# Side-chain replacements in a nanobody modelled against toxin HicA

The target was the bacterial toxin HicA.

Target sequence: MPSVAKILAQMRANPSNIRYEDLAKVCEHNFGPPRTSGGSHAVFKTPWPGDPRVNIQNDHGKAKPYQVRQVLAAIEKKEAAQ

Starting nanobody, numbered sequentially along the chain: EVQLLESGGGEVQPGGSLRLSCAASGFTLGSYDMSWYRQAPGKQREWVSDIFKGGVKVYAESVKGRFTISRDNAKNTLYLQMSSLRAEDTAVYYCAKINYENPSLNDGADSWGQGTLVTVKP

All structures and changes in binding described here were computed from predicted interfaces, and none was measured.

## 1. Ser104Trp

The Ser104Trp mutant showed a large loss of predicted affinity relative to the starting design, which served as the baseline. Ser104, in CDR3, had only grazed target Lys64, and with tryptophan there the complex could not be modelled reliably. The bulky indole may have been difficult to accommodate in this part of the loop.

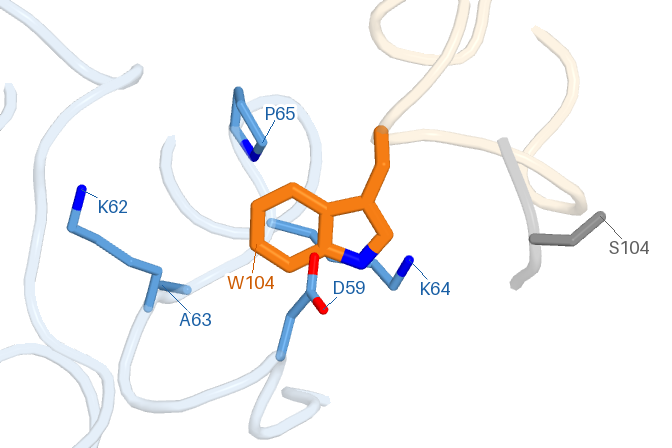
Ser104Trp is laid onto the baseline pose near target Asp59, Lys64 and Pro65, with the old side chain gray, the new one orange and target residues blue. The close-ups each come from a single predicted structure, whose polar contacts are dashed; the text goes by what most predictions agree on, which may be fewer bonds.

## 2. Phe52Arg and Asp107Glu

Carrying Phe52Arg and Asp107Glu, the binder was predicted to interact far more weakly than the baseline. Phe52 in CDR2 had rested against target Gln70 and Ala73, while Asp107 in CDR3 had lightly touched target Tyr66 and Arg69. The mutant gave no dependable pose. Exchanging an aromatic ring for a positive charge near target Arg69 was plausibly unfavorable, although the two replacements were not separated.

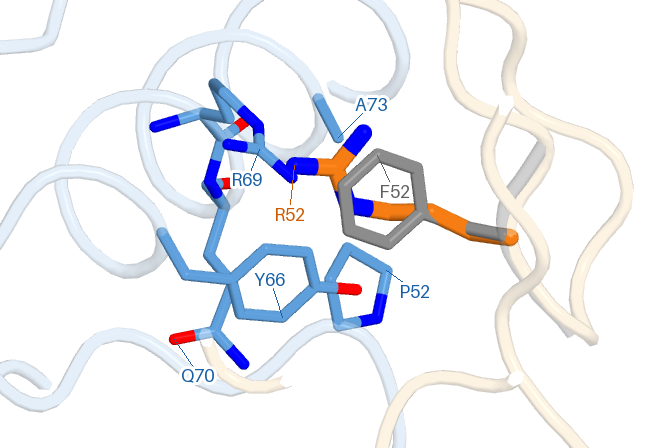
Phe52Arg is laid onto the baseline pose beside target Tyr66, Arg69, Gln70 and Ala73.

## 3. Ser35Arg and Lys53Arg

With Ser35Arg and Lys53Arg on the binder, predicted binding fell below the baseline. Ser35 in CDR1 had been just within reach of target Arg69, and Lys53 in CDR2 had formed a salt bridge with target Asp51. Neither new side chain could be placed with confidence. Arg53 preserved the charge, whereas Arg35 added bulk and a potentially repulsive charge near target Arg69, but either could have contributed.

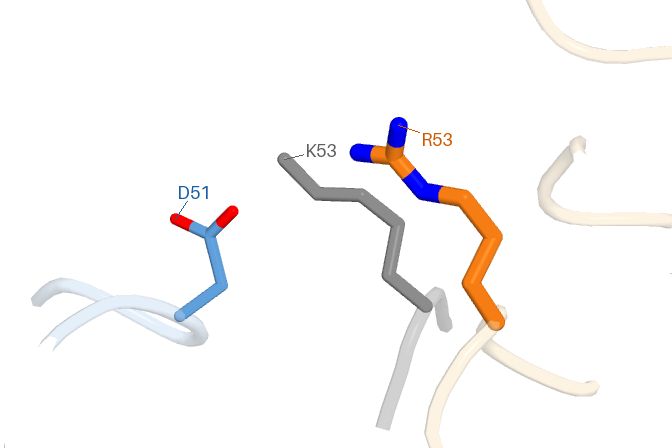
Lys53Arg is shown with target Asp51.

## 4. Val58Leu and Pro103Gly

Binding was computed for the Val58Leu and Pro103Gly mutant, and the result was approximate parity with the baseline. In CDR2, Val58 had contacted target Leu72 and Ala73, and leucine shifted this packing to Arg69 and Leu72. In CDR3, glycine lost the backbone hydrogen bond between Pro103 and target Lys64. The effects may have been small or offsetting, and neither replacement was kept.

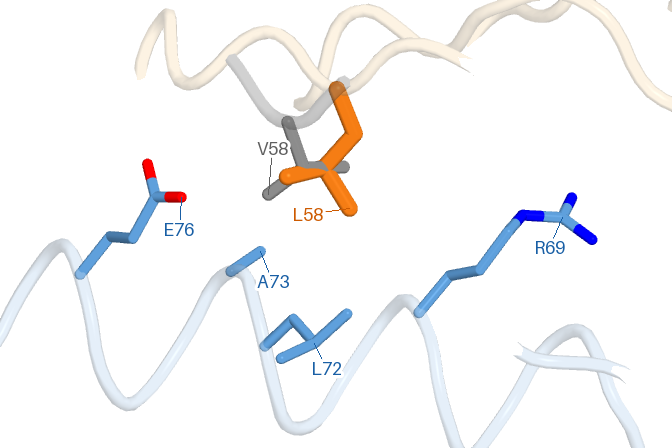
Val58Leu is shown against target Arg69, Leu72, Ala73 and Glu76.

## 5. Asp50Thr and Asn106Asp

The mutant combining Asp50Thr and Asn106Asp suffered a large loss of predicted affinity. Asp50 in CDR2 had formed a salt bridge with target Arg69, and Asn106 in CDR3 had shared a backbone-to-backbone hydrogen bond with target Tyr66. No trustworthy arrangement of the complex emerged. Removing the arginine's charge partner was a plausible cause, although the paired change could not establish it.

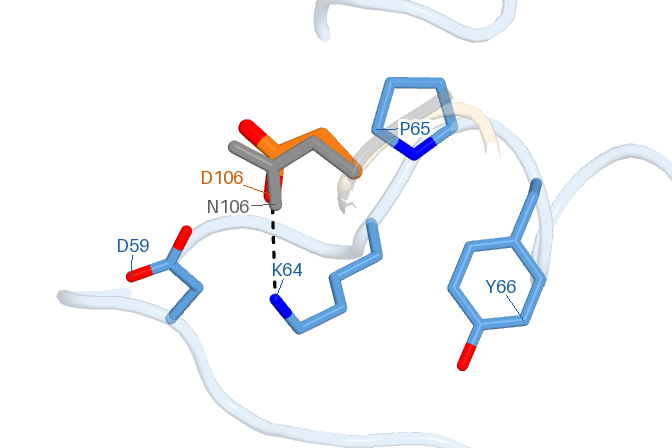
Asn106Asp is shown with target Asp59, Lys64, Pro65 and Tyr66.

## 6. Val58Ile

Carrying Val58Ile, the binder formed a stronger predicted interaction than the baseline. Isoleucine kept valine's contacts with target Leu72 and Ala73 and also reached Arg69, which gained a hydrogen bond from binder Ser35. Adding a carbon while retaining the β-branch apparently improved the fit against the target helix. This mutant became the baseline.

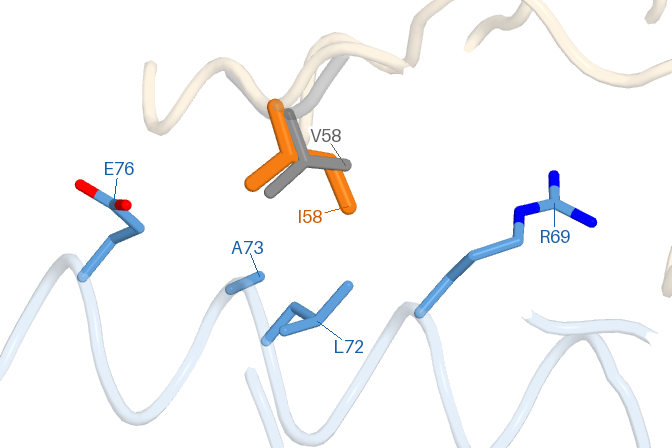
Val58Ile is shown against target Arg69, Leu72, Ala73 and Glu76.

## 7. Asp107Val and Gly108Met

With Asp107Val and Gly108Met in CDR3, predicted binding dropped far below the baseline. Asp107 had made a backbone hydrogen bond with target Arg69, and Gly108 had skimmed target Tyr66. The mutant could not be positioned reliably. Two hydrophobic side chains in place of an acid and a flexible glycine may have altered the shape of the loop.

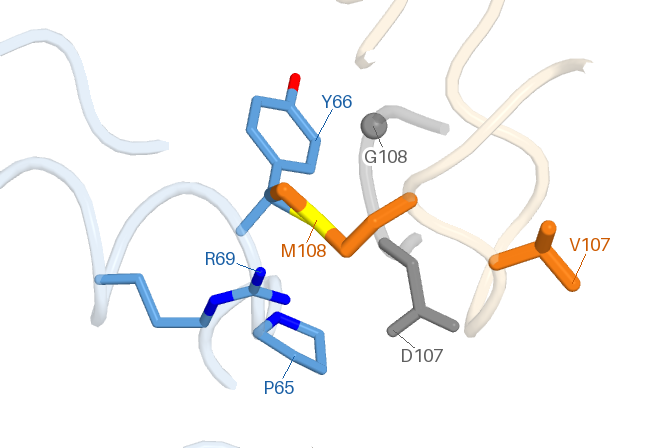
Asp107Val and Gly108Met are shown with target Pro65, Tyr66 and Arg69.

## 8. Ile58Met and Asp107Val

Binding was computed for the Ile58Met and Asp107Val mutant, and the result was a large loss relative to the baseline. Ile58 had packed against target Arg69, Leu72 and Ala73, and Asp107 had hydrogen-bonded to the same arginine. The new contacts were too uncertain to interpret. Asp107Val was shared with mutant 7, which cast suspicion on it without clearing the methionine.

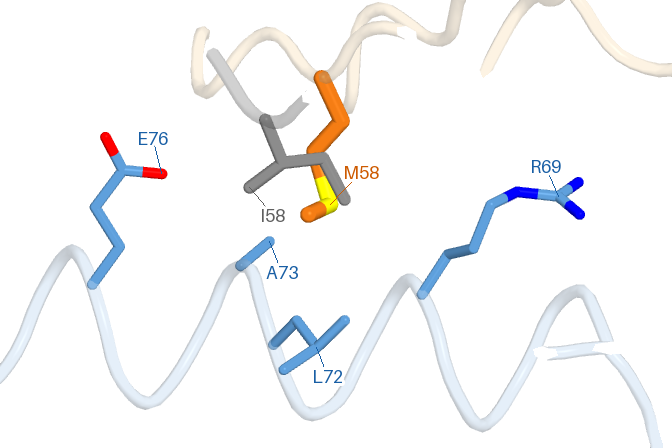
Ile58Met is shown against target Arg69, Leu72, Ala73 and Glu76.

## 9. Ile98Gly and Asp107Leu

The Ile98Gly and Asp107Leu mutant showed a steep decline in predicted affinity. Both CDR3 positions had met target Arg69, Ile98 marginally and Asp107 through a backbone hydrogen bond, and the mutant yielded no credible pose. Glutamate, valine and leucine at position 107 had all accompanied large losses. This suggested a need for aspartate's size as well as its charge, although a second replacement was always present.

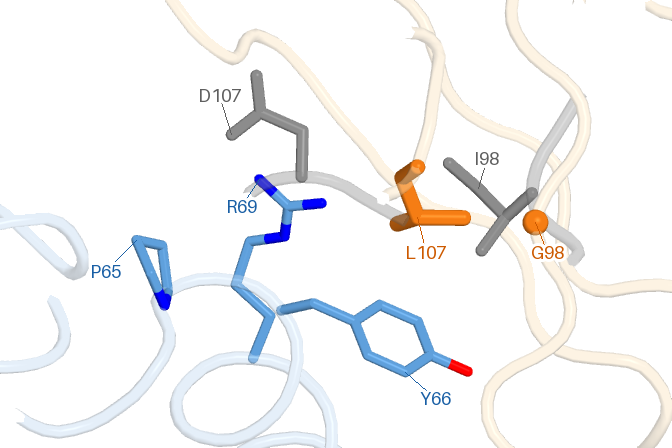
Ile98Gly and Asp107Leu are shown with target Pro65, Tyr66 and Arg69.

## 10. Asp50Thr and Tyr100Pro

Carrying Asp50Thr and Tyr100Pro, the binder formed a far weaker predicted interaction than the baseline. Target Arg69 lost its salt bridge to position 50 and its hydrogen bond to binder Ser35. In CDR3, Pro100 retained the tyrosine's contact with target Tyr66 but not with Gln70. Target Arg69 gained packing from binder Phe52 and a salt bridge from Asp107, evidently too little to compensate. Both the missing charge and proline's backbone constraint may have mattered.

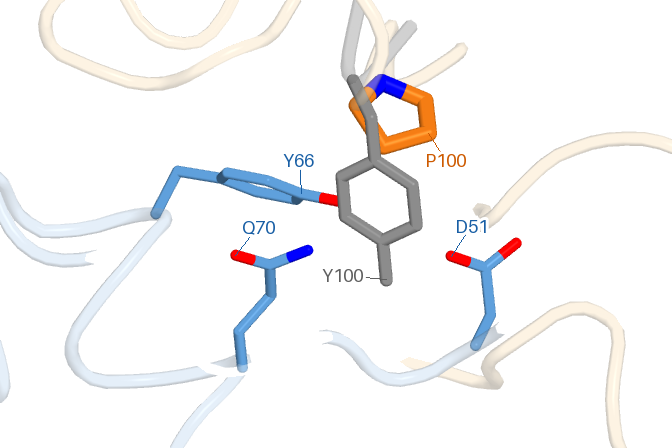
Tyr100Pro is shown with target Asp51, Tyr66 and Gln70.

## 11. Tyr100Leu

With Tyr100Leu on the binder, predicted binding stayed about level with the baseline. Leucine still lay against target Tyr66 but gave up the tyrosine's contact with target Gln70. An aromatic ring therefore seemed dispensable at this position. The replacement was not carried forward.

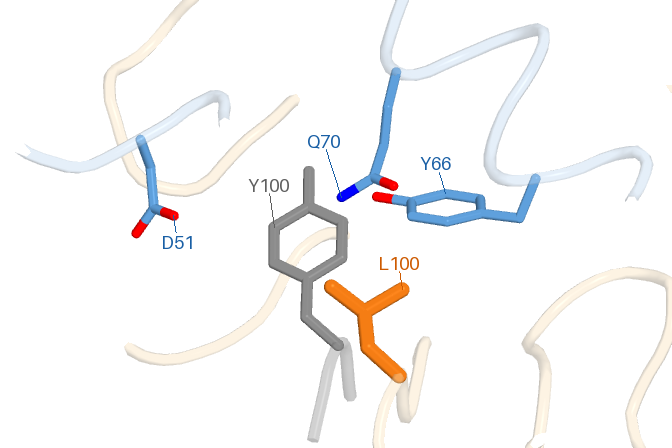
Tyr100Leu is shown with target Asp51, Tyr66 and Gln70.

## 12. Ile98Tyr

Binding was computed for the Ile98Tyr mutant, and the result was a loss relative to the baseline. Where isoleucine had only brushed target Arg69, tyrosine hydrogen-bonded to it and packed against target Tyr66. However, binder Ser35 lost its hydrogen bond to Arg69, Ile58 its contact with target Leu72, and framework Glu61 its backbone hydrogen bond with target Arg12. The larger ring appeared to gain local contacts by disturbing the wider interface.

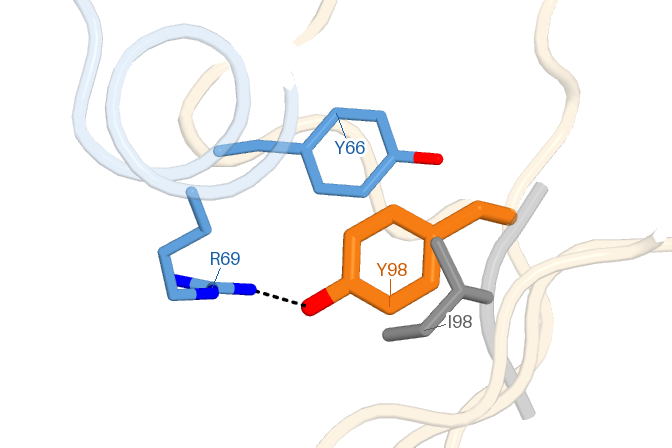
Ile98Tyr is shown with target Tyr66 and Arg69.

## 13. Pro103Leu and Asn106Asp

The Pro103Leu and Asn106Asp mutant roughly matched the baseline in predicted affinity. Pro103 had made only glancing contacts, whereas Leu103 packed against target Gln57 and formed a backbone hydrogen bond with target Lys64. Asp106 kept the backbone bond to target Tyr66 and added packing with Pro65 and a salt bridge to Lys64. It also approached target Asp59, whose like charge may have offset these additions. The baseline was retained.

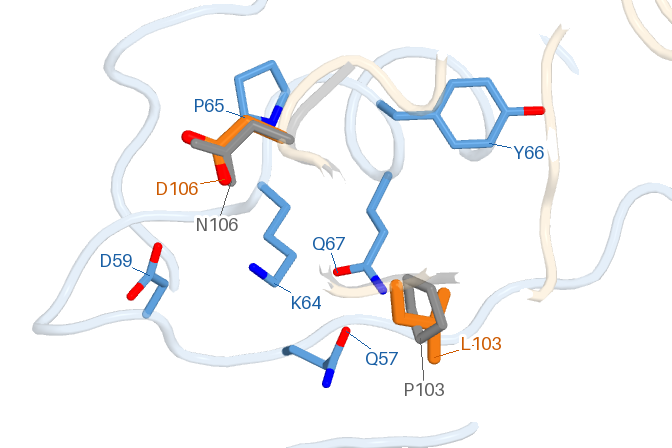
Pro103Leu and Asn106Asp are shown with target Gln57, Asp59, Lys64, Pro65 and Tyr66.

## 14. Asp50Glu

Carrying Asp50Glu, the binder was predicted to interact more weakly than the baseline. Glutamate preserved the salt bridge with target Arg69, but the hydrogen bond between that arginine and binder Ser35 disappeared. Charge alone thus seemed insufficient, and the shorter aspartate probably held the arginine in a better position for its other partners.

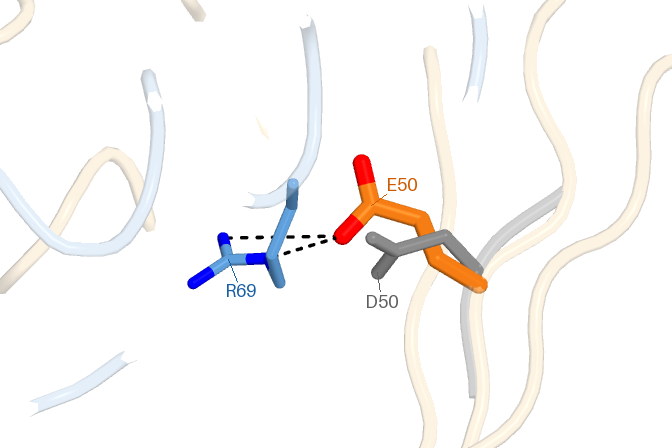
Asp50Glu is shown with target Arg69.

## 15. Gly30Ser and Tyr100Met

With Gly30Ser and Tyr100Met on the binder, predicted binding rose above the baseline. Position 30 in CDR1 made no persistent contact with the target before or after the change. Nor did Met100, although Tyr100 had packed against target Tyr66 and Gln70. The contacts did not explain the gain, and neither replacement could be credited alone. Both entered the baseline, joining Val58Ile.

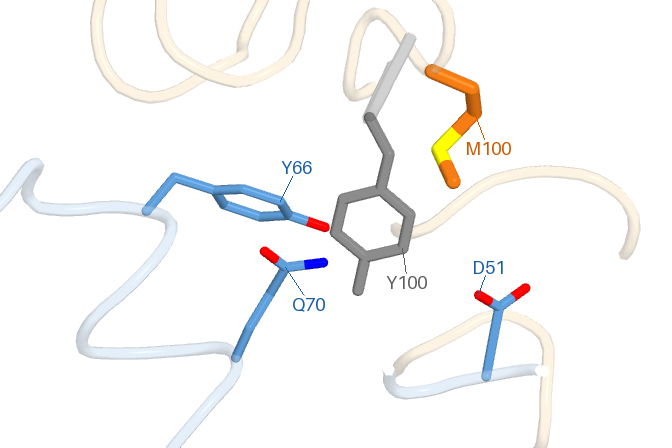
Tyr100Met is shown with target Asp51, Tyr66 and Gln70.

## 16. Asn106Asp

Binding was computed for Asn106Asp alone, and the result was a loss relative to the baseline. In this background Asn106 had no lasting contact with the target, and Asp106 merely grazed target Pro65, without the salt bridge seen in mutant 13. Binder Met100 gained packing with target Gln70, while binder Glu61 lost packing with target Arg12. An added charge lacking a partner may have been a liability.

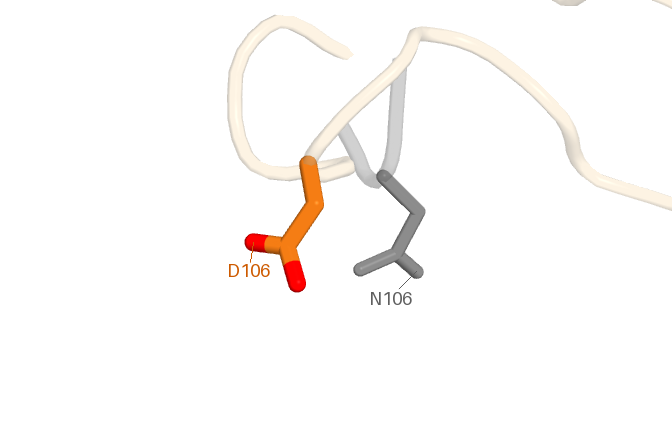
Asn106Asp is shown with no target residue near enough to be drawn.

## 17. Leu105Ser and Asn106Asp

The Leu105Ser and Asn106Asp mutant gained predicted affinity over the baseline and replaced it. Neither original CDR3 residue had engaged the target consistently. Ser105 only brushed target Tyr66, but Asp106 formed a salt bridge with target Lys64, packed against Pro65 and made a backbone-to-backbone hydrogen bond with Tyr66, despite the nearby target Asp59. Binder Met100 gained contact with target Gln70, while binder Asp33, Phe52 and Ile98 lost theirs with target Tyr66.

Only Leu105Ser distinguished this mutant from mutant 16, so serine helped when Asp106 was present, perhaps by letting the loop bring the acid to the lysine. Its effect without Asp106 was not examined.

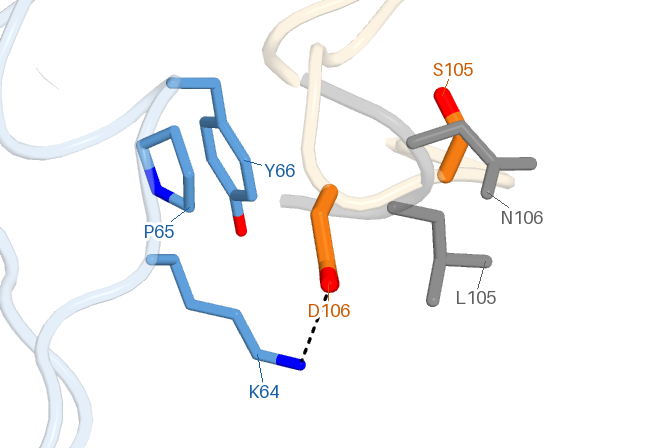
Leu105Ser and Asn106Asp are shown near target Lys64, Pro65 and Tyr66, with the previous binder laid onto the new pose.

## Final design and the preferences of HicA

Mutant 17 was the best design overall, carrying Gly30Ser, Val58Ile, Tyr100Met, Leu105Ser and Asn106Asp. Its interface was modelled with confidence, and its predicted binding was far better than that of the starting nanobody.

Final sequence: EVQLLESGGGEVQPGGSLRLSCAASGFTLSSYDMSWYRQAPGKQREWVSDIFKGGVKIYAESVKGRFTISRDNAKNTLYLQMSSLRAEDTAVYYCAKINMENPSSDDGADSWGQGTLVTVKP

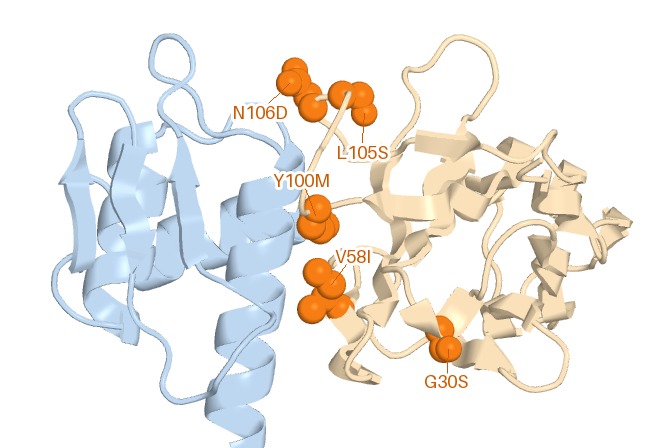
The whole final complex is shown with the target pale blue, the binder pale orange and the side chains that differ from the start as orange spheres.

The predictions favored a binder organized around target Arg69. That residue received a salt bridge from binder Asp50, hydrogen bonds from Ser35 and Tyr37, a backbone hydrogen bond from Asp107, and packing from Trp47 and Ile58. A short acid was preferred at position 50, and isoleucine was preferred to valine at position 58. Nonpolar Phe52, Val56 and Ile58 in CDR2 covered the target helix between Arg69 and Lys77. On the flanks, binder Lys53 paired with target Asp51, and the backbone of binder Glu61 bonded to that of target Arg12.

In CDR3, the predictions favored Asp106 facing target Lys64 when the small, polar Ser105 preceded it, but not as a lone replacement. Position 100 tolerated leucine, and methionine there was favored together with Ser30.

The predictions argued against lengthening the acid at position 50 and against large aromatic side chains at positions 98 and 104. They also disfavored pairs of replacements that removed Asp50 or Asp107 or placed arginine near target Arg69, although individual contributions within those pairs remained unresolved. New contacts did not by themselves ensure better predicted binding, and the single replacements that broke the hydrogen bond between binder Ser35 and target Arg69 both lowered it.